Design review of a nanobody against the GntR-family regulator YhcF

The surface covered by the nanobody ran along a helix of the target and across to a neighbouring strand and loop, with exposed hydrophobic side chains in the middle and arginines around the rim. The target was YhcF, a GntR-family DNA-binding transcriptional regulator from Microbacteriaceae, and the sequence used may be one domain of it.

Target sequence: MLITVDPGARASLADQVAAQIRHAIARGEFRNGERLPSARELAAAVDVNMHTVLRAYAQLQDDGLIELRRGRGATVLRSGNASFDRLRSLVVELREQAETLGVPLDDLYAMIKGAR

Starting nanobody: QVQLVESGGGSVQAGGSLRLSCAASGNISDLLIEGWFRQAPGKEREGVAALNLPFDISYYADSVKGRFTVSLDNAKNTVYLQMNSLKPEDTALYYCAATSELVVDGPLSENNYRYWGQGTQVTVSA

This is the structural model for those sequences.
Amino acid sequence: MLITVDPGARASLADQVAAQIRHAIARGEFRNGERLPSARELAAAVDVNMHTVLRAYAQLQDDGLIELRRGRGATVLRSGNASFDRLRSLVVELREQAETLGVPLDDLYAMIKGAR
Amino acid sequence: QVQLVESGGGSVQAGGSLRLSCAASGNISDLLIEGWFRQAPGKEREGVAALNLPFDISYYADSVKGRFTVSLDNAKNTVYLQMNSLKPEDTALYYCAATSELVVDGPLSENNYRYWGQGTQVTVSA
């Protein structure tokens, strides 16, 4: 898992870290129950302070993607992975229908953006 | 629910040491932070130390930094507060507290803690 932060971006460092981990989970990079790095390890690897990582992990737990446990750190939840598995399946189906109907990708993007 | 029981209080001369224990029982798997608080006679209760349980990250009030150490014995579901180089100013009723929310900001603020013990007295004589 490669995480990079931009201190000049609008999003806070914690939001940037959380978003990149969320994206990695959505891409299927973690097995159910796989342990994420400790707050200290990730903070050192990304060069942010530990509070930034703790805030990112708290957000991911609130989103239902990971759980925090005494003595076990942070682990990826099956329910979090399953939610993204279903989303990926729906996206594949959407792209297949668009191809069948001859809808260009840019038009598909516009349709998704307007659906809300 | 969660029950917290403090022990290890007592009387000691200045310069001495005591170790407080906070044993947790009940639905404890969700607890994410444990804190130690103290209240001296006529004073407001103040945070002393706290421990982030998933990552073993400790926090200390400036008045006790370097003298007090918090640690977890996960097998016994017990958090310890080792108090060294005790001063008469450390005399207080000491409380263990815990909560199931990850407290990133204000780990020494009592308002962030849901569960509380009944307290154990520490008396440090000059």
């Amino acid at each position: 898992m490669l995480i990079t932060v931009d201190p000049g971006a609008r999003a806070s460092l914690a939001d940037q870290v959380a978003a990149q981990i969320r994206h990695a989970i959505a891409r299927g990079e973690f097995r159910n129950g796989e342990r994420l790095p400790s707050a200290r390890e990730l903070a050192a690897a990304v060069d942010v302070n530990m509070h930034t990582v703790l805030r990112a992990y708290a957000q991911l737990q609130d989103d239902g993607l990971i759980e925090l446990r005494r003595g076990r750190g942070a682990t990826v939840l099956r329910s979090g992975n399953a939610s993204f598995d279903r989303l990926r399946s729906l996206v594949v189906e959407l792209r297949e229908q668009a191809e069948t109907l001859g809808v260009p990708l840019d038009d598909l993007y516009a349709m998704i953006k307007g659906a809300r | 629910q969660v029950q917290l029981v403090e022990s290890g209080g007592g009387s000691v001369q200045a310069g001495g040491s005591l170790r407080l224990s906070c044993a947790a029982s009940g639905n404890i798997s969700d607890l994410l932070i444990e804190g130690w608080f103290r209240q001296a006679p006529g004073k407001e209760r103040e945070g002393v130390a706290a421990l982030n349980l998933p990552f073993d990250i400790s926090y200390y009030a400036d008045s006790v930094k370097g003298r007090f150490t918090v640690s977890l014995d996960n097998a016994k579901n017990t958090v310890y507060l080792q108090m060294n180089s005790l001063k008469p100013e450390d005399t207080a009723l000491y409380y263990c507290a815990a909560t199931s929310e990850l407290v990133v900001d204000g780990p020494l603020s009592e308002n962030n803690y849901r569960y509380w013990g009944q307290g154990t007295q520490v008396t440090v004589s000059a």

All structures and binding effects here were computed, and only experiments could confirm them. Residues are numbered sequentially along each chain, without an antibody numbering scheme.

In the starting model, all three binding loops reached the target. CDR1 met target Leu68 and Arg69, CDR2 stretched from target Gly71 across to Ala39 and Met50, and CDR3 lay along the target helix from His51 to Ala58.

1. The first round combined three nanobody mutations, phenylalanine 55 to glutamine, isoleucine 57 to phenylalanine and valine 104 to phenylalanine, and was predicted to weaken binding greatly. In the starting design, Phe55 of CDR2 sat among target Ser38, Ala39, Leu54, Tyr57, Leu68 and Gly73. Nearby Ile57 touched target Met50 and Leu54, while Val104 of CDR3 rested on target His51, Leu54 and Arg55. The variant could not be placed reliably on the target. Lost hydrophobic contact and crowding by the new rings were both plausible causes, but no single mutation could be blamed. The starting design was retained.

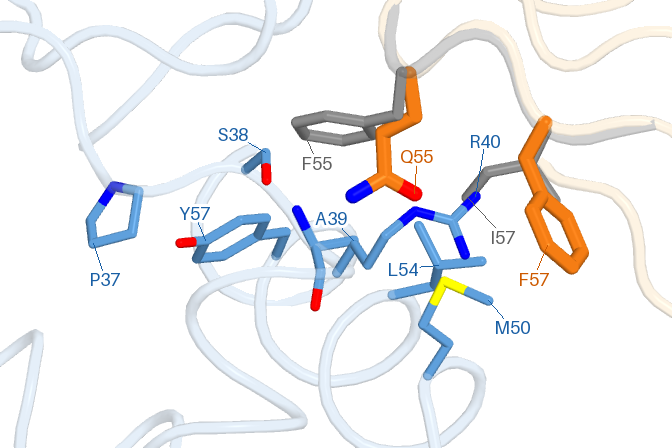
Phenylalanine 55 to glutamine and isoleucine 57 to phenylalanine, overlaid on the earlier pose, with old side chains in gray, new ones in orange and target residues, including Ala39, Met50, Leu54 and Tyr57, in blue. The close-ups each come from a single predicted structure, whose polar contacts are dashed; the discussion ignores those that don't recur across predictions.

2. Leucine 102 to phenylalanine was predicted to strengthen binding. The leucine, in CDR3, had touched target Ala58 and Leu68, and the phenylalanine kept both while also reaching target Leu54. The larger ring probably covered more of the hydrophobic patch between helix and strand. This variant became the best design so far.

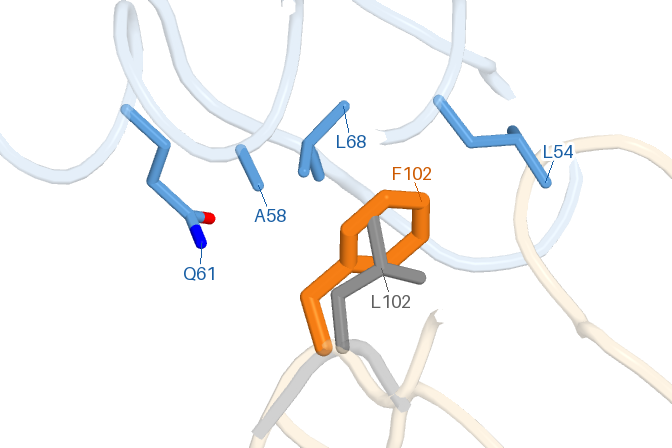
Leucine 102 to phenylalanine, with target Leu54, Ala58, Gln61 and Leu68.

3. With phenylalanine 55 to tyrosine, the design came out far behind in the prediction, and the mutation was dropped. The phenylalanine had fitted among target Ala39, Leu54, Tyr57 and Leu68, whereas the variant had no dependable bound structure. Tyrosine adds only a hydroxyl, which suggested that this largely nonpolar pocket lacked either room or a hydrogen-bond partner for it.

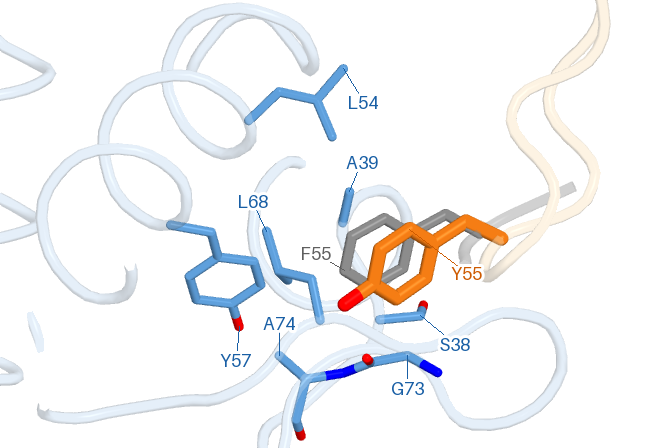
Phenylalanine 55 to tyrosine, overlaid on the earlier pose, with target Ala39, Leu54, Tyr57 and Leu68.

4. Phenylalanine 102 to tyrosine was predicted to diminish binding sharply. The ring's contacts with target Leu54, Ala58 and Leu68 had been hydrophobic, and with tyrosine the nanobody's placement became uncertain. Burying a hydroxyl against side chains that cannot hydrogen-bond to it was the likely cost. Phe102 stayed.

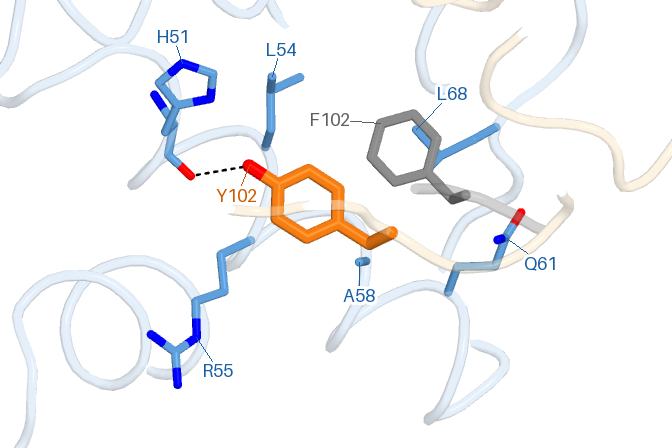
Phenylalanine 102 to tyrosine, near target Leu54, Arg55, Ala58 and Leu68.

5. Leucine 53 to isoleucine came out far behind in the prediction and was discarded. At this CDR2 position both side chains lay against target Arg70, but only leucine supported a backbone-to-backbone hydrogen bond with target Gly71. Binder Pro54 also lost contact with target Leu68, and binder Tyr59 lost its hydrogen bond and packing with target His51, although binder Val104 gained a backbone hydrogen bond to that histidine. Isoleucine branches next to the backbone and may have shifted the loop.

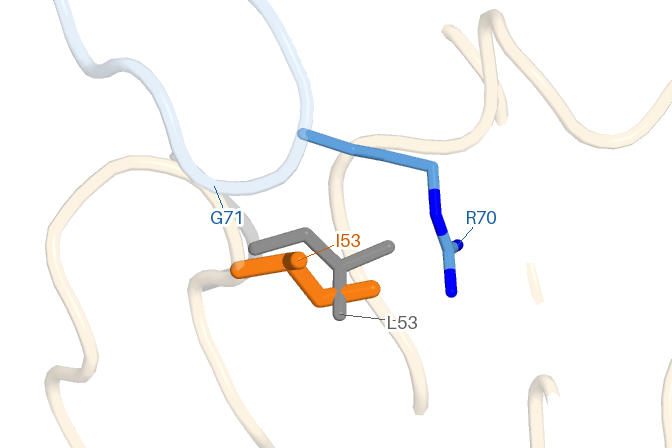
Leucine 53 to isoleucine, beside target Arg70 and Gly71.

6. Together, serine 29 to aspartate, leucine 32 to lysine and isoleucine 33 to phenylalanine were predicted to boost binding, and all three CDR1 mutations were carried forward. In the best design so far, Ser29 had only grazed target Arg69 and Arg70, and Asp29 grazed just Arg70. Lys32 lay against target Leu68 as the leucine had, and position 33 made no lasting contact in either form. Elsewhere, target His51 exchanged its contacts with binder Tyr59 for hydrogen bonds with binder Val104 and Asp105. An acidic residue near arginines may have helped, but the contacts did not single out a cause.

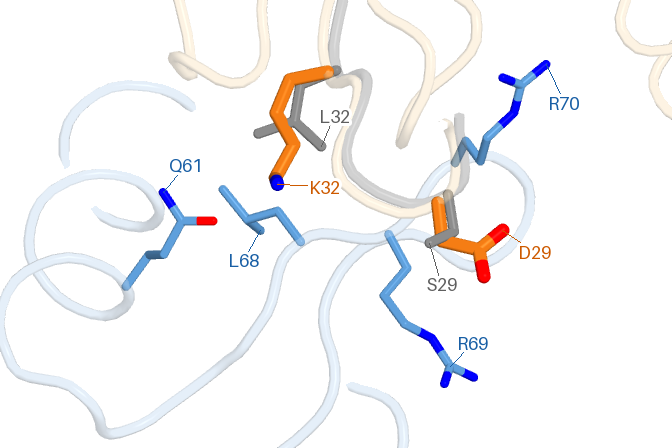
Leucine 32 to lysine and serine 29 to aspartate, with target Gln61, Leu68, Arg69 and Arg70.

7. Serine 58 to proline left predicted binding essentially unchanged and was not kept. Neither residue made a stable contact with the target, and this part of CDR2 apparently accepted a stiffer backbone without benefiting from it.

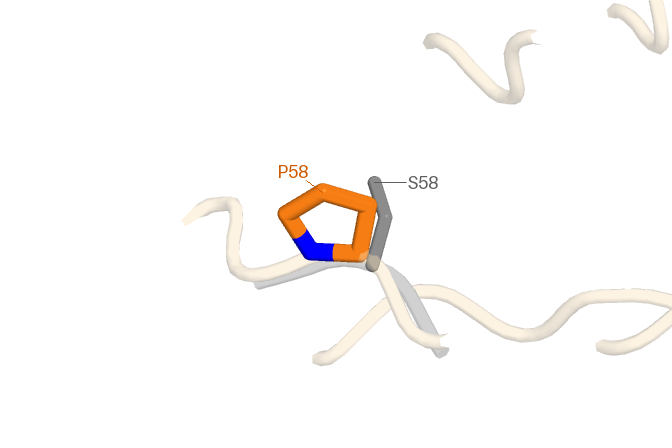
Serine 58 to proline, with no target residue close enough to be drawn.

8. Proline 54 to valine came out ahead in the prediction and joined the best design so far. Valine kept the proline's packing against target Leu68, Arg69 and Gly73, though not its backbone hydrogen bond with Gly73. Binder Ile28 gained a backbone hydrogen bond to target Arg70, while binder Phe55 lost one to target Arg40. Releasing the proline's constraint on CDR2 may have let the loops settle while keeping the position nonpolar, but this trade of contacts did not clearly explain the gain.

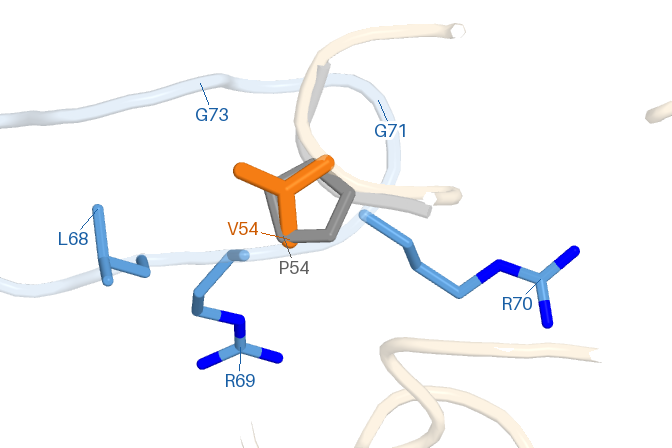
Proline 54 to valine, with target Leu68, Arg69, Arg70 and Gly73.

9. Tried again, now alongside Val54, serine 58 to proline came out level in the prediction. The position still had no steady partner on the target, and serine remained.

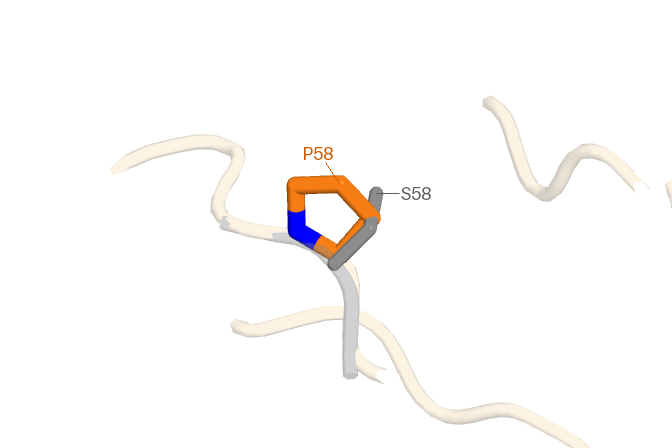
Serine 58 to proline, with no target residue within drawing range.

10. The combination of lysine 32 to arginine, asparagine 52 to serine and phenylalanine 55 to leucine was predicted to weaken binding severely and was set aside. Lys32 had touched target Leu68, Asn52 of CDR2 had brushed target Leu54, and Phe55 had occupied its pocket, which by now included target Ala74. No trustworthy complex emerged for the variant. Leucine may have underfilled the pocket, although its effect could not be separated from the others.

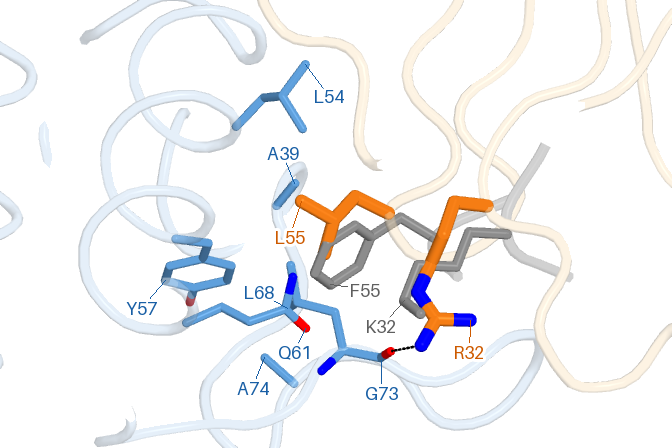
Phenylalanine 55 to leucine and lysine 32 to arginine, with target Leu54, Tyr57, Gln61 and Leu68.

11. Isoleucine 28 to serine, valine 54 to asparagine and isoleucine 57 to leucine together came out far behind in the prediction, and none was kept. Ile28 of CDR1 had made a backbone hydrogen bond to target Arg70, Val54 had rested on target Leu68, Arg69 and Gly73, and Ile57 had covered target Met50 and Leu54. The variant's position was too uncertain to assign new contacts. A polar amide beside target Leu68 was one possible cause, and an altered shape at binder position 57 was another.

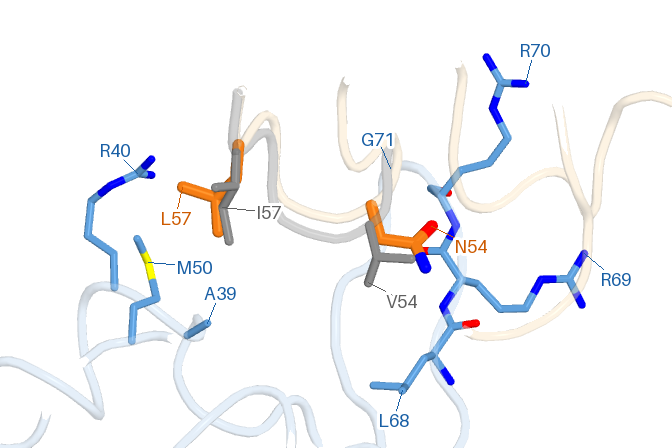
Valine 54 to asparagine and isoleucine 57 to leucine, overlaid on the earlier pose, with target Met50, Leu68, Arg69 and Arg70.

12. Isoleucine 28 to valine made no appreciable difference to predicted binding, so isoleucine stayed. The backbone hydrogen bond to target Arg70 survived, consistent with a contact that did not need isoleucine's extra carbon.

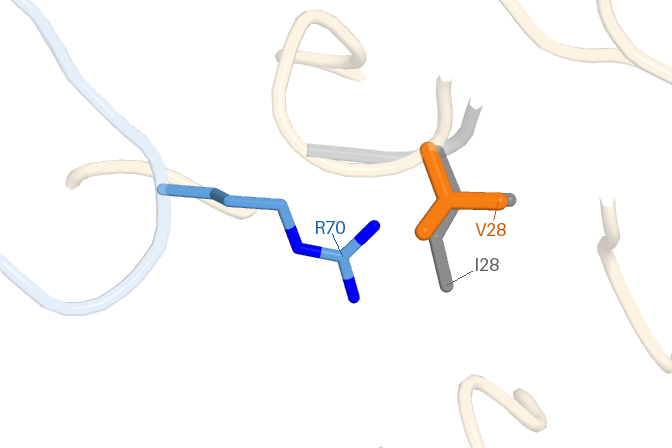
Isoleucine 28 to valine, beside target Arg70.

13. Valine 54 to threonine, phenylalanine 55 to tyrosine and aspartate 56 to serine were jointly predicted to diminish binding greatly and were dropped. This CDR2 stretch had covered target Leu68, Arg69 and Gly73, filled the pocket beside target Tyr57 and, through Asp56, made a backbone hydrogen bond to target Arg40. The variant found no well-defined binding position. Tyr55 alone had been very costly in round 3 and may have been enough here, leaving the other mutations' effects unknown.

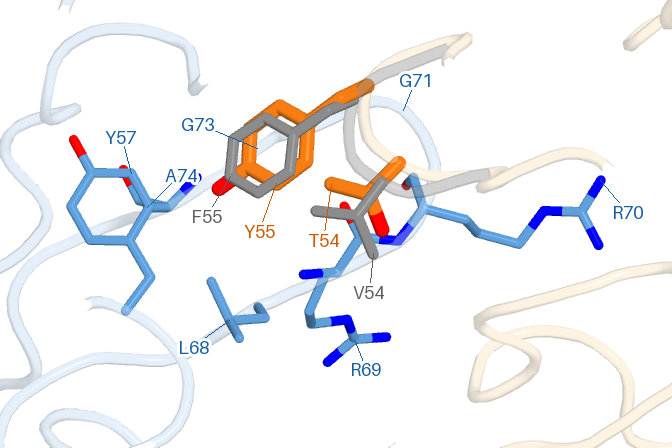
Phenylalanine 55 to tyrosine and valine 54 to threonine, overlaid on the earlier pose, with target Tyr57, Leu68, Arg69 and Gly73.

14. Phenylalanine 55 to isoleucine was predicted to weaken binding by a wide margin, and Phe55 was retained. The ring had reached from target Ser38 and Ala39 past Leu54 and Tyr57 to Leu68, Gly73 and Ala74, whereas the variant could not be positioned with confidence. Hydrophobicity alone therefore seemed insufficient, and the pocket probably needed the length and flat shape of the ring.

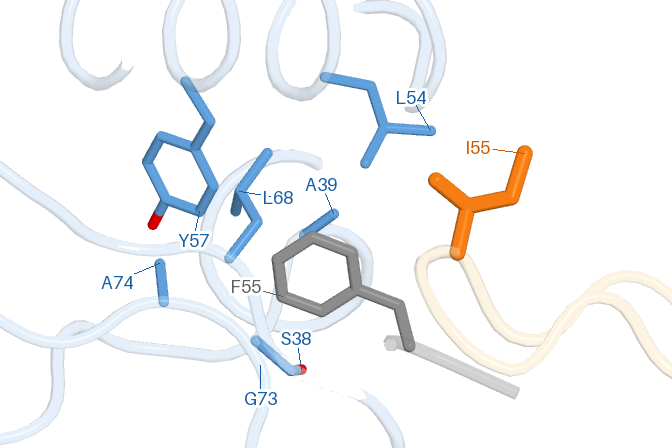
Phenylalanine 55 to isoleucine, among target Ala39, Leu54, Tyr57, Leu68 and Ala74.

15. A variant with aspartate 29 to serine, lysine 32 to tyrosine and phenylalanine 55 to glutamine came out far behind in the prediction and went no further. Asp29 had only skimmed target Arg69 and Arg70, Lys32 had leaned on target Leu68, and Phe55 had filled the pocket. The new interface could not be modelled reliably. Losing the ring fitted the earlier results at position 55, though the CDR1 mutations could also have contributed.

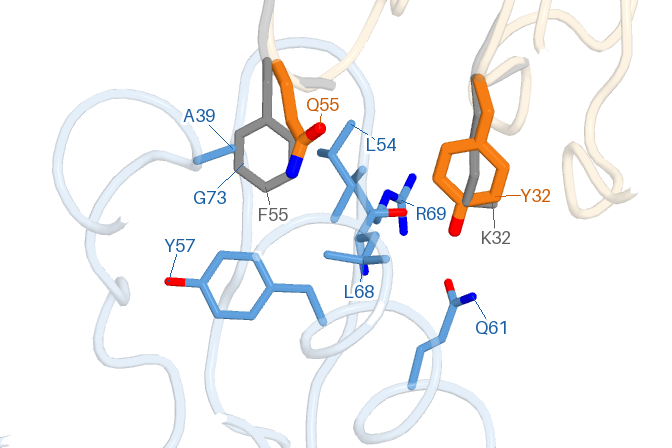
Phenylalanine 55 to glutamine and lysine 32 to tyrosine, overlaid on the earlier pose, with target Leu54, Tyr57, Gln61 and Leu68.

16. Valine 104 to tyrosine was predicted to diminish binding, so valine stayed. Tyrosine preserved the contacts with target His51, Leu54 and Arg55 and added Ala58, while binder Val54 gained a backbone hydrogen bond with target Gly73. However, binder Asp105 lost both its hydrogen bond to target His51 and its salt bridge with target Arg55. The bulky ring probably displaced its neighbour, costing more than the added contacts returned.

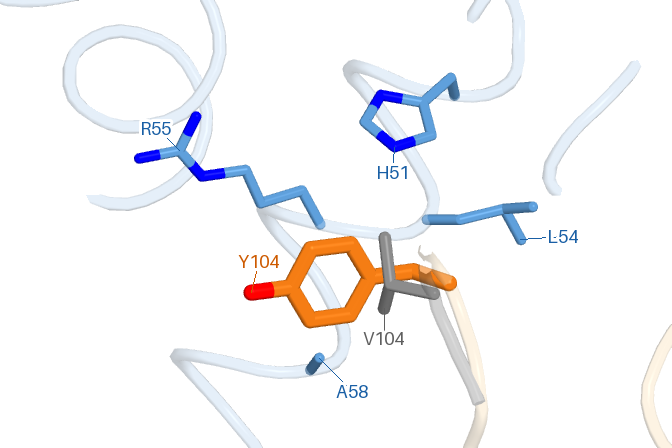
Valine 104 to tyrosine, with target His51, Leu54, Arg55 and Ala58.

17. Predicted binding held steady with serine 100 to threonine, which was not adopted. Neither side chain at this CDR3 position engaged the target consistently, so the added methyl group presumably had little to offer.

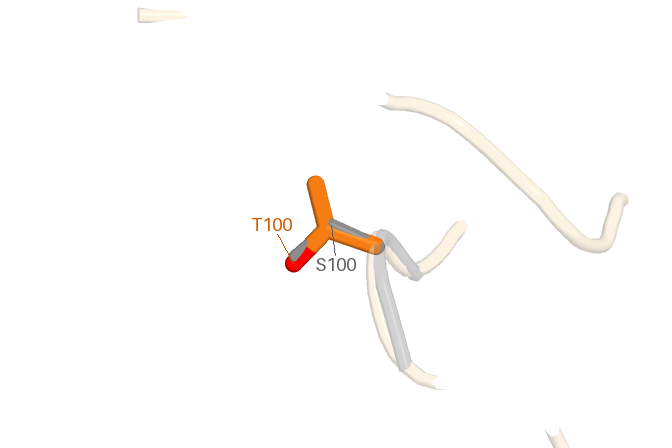
Serine 100 to threonine, with no target residue near enough to show.

18. Glutamate 101 to lysine came out about even in the prediction, and glutamate was kept. This CDR3 position had no persistent target contact before or after, which probably explained why even a charge reversal mattered so little.

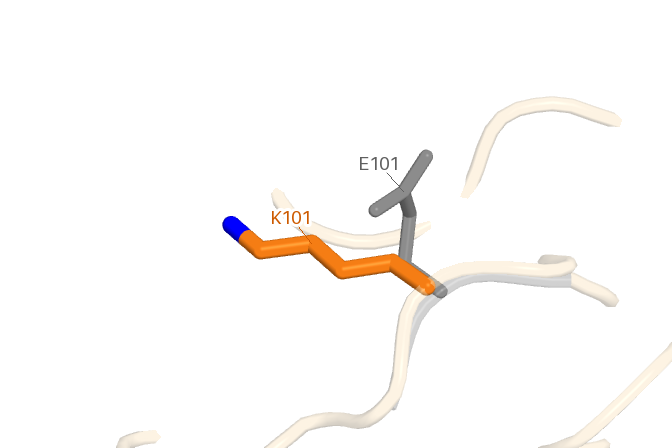
Glutamate 101 to lysine, with no target residue close enough to appear.

The best design overall was the one from round 8, which came out far ahead of the start in the prediction and had a confidently modelled interface. It carried serine 29 to aspartate, leucine 32 to lysine, isoleucine 33 to phenylalanine, proline 54 to valine and leucine 102 to phenylalanine.

Final nanobody: QVQLVESGGGSVQAGGSLRLSCAASGNIDDLKFEGWFRQAPGKEREGVAALNLVFDISYYADSVKGRFTVSLDNAKNTVYLQMNSLKPEDTALYYCAATSEFVVDGPLSENNYRYWGQGTQVTVSA

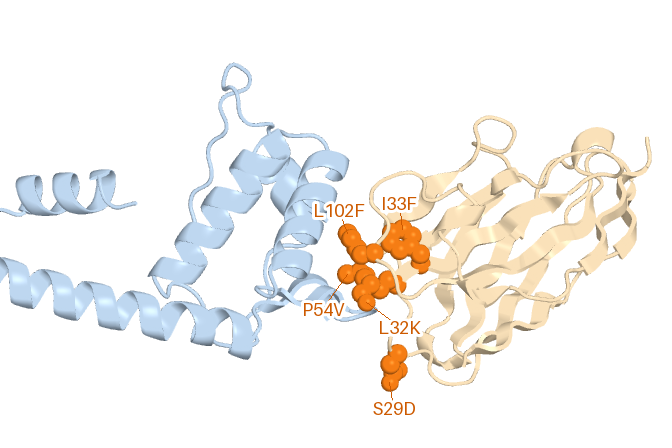
The whole final complex, with the target in pale blue, the nanobody in pale orange and the side chains that differ from the start as orange spheres.

The predictions favored a closely fitted hydrophobic centre over target Leu54 and Leu68, with phenylalanine at binder positions 55 and 102, supported by the aliphatic Val54, Ile57 and Val104. At the rim, the favored design paired binder Asp105 with target His51 and Arg55, and made backbone hydrogen bonds from binder Ile28, Leu53 and Asp56 to target Arg70, Gly71 and Arg40, respectively. Binder Asp29, Lys32 and Phe33 were supported only as a set, and the single mutations tried at positions 28, 58, 100 and 101 were neutral. The predictions argued against adding a hydroxyl to either central ring, replacing Phe55 with a smaller side chain, putting isoleucine at position 53, or adding bulk at position 104 at the expense of the neighbouring salt bridge.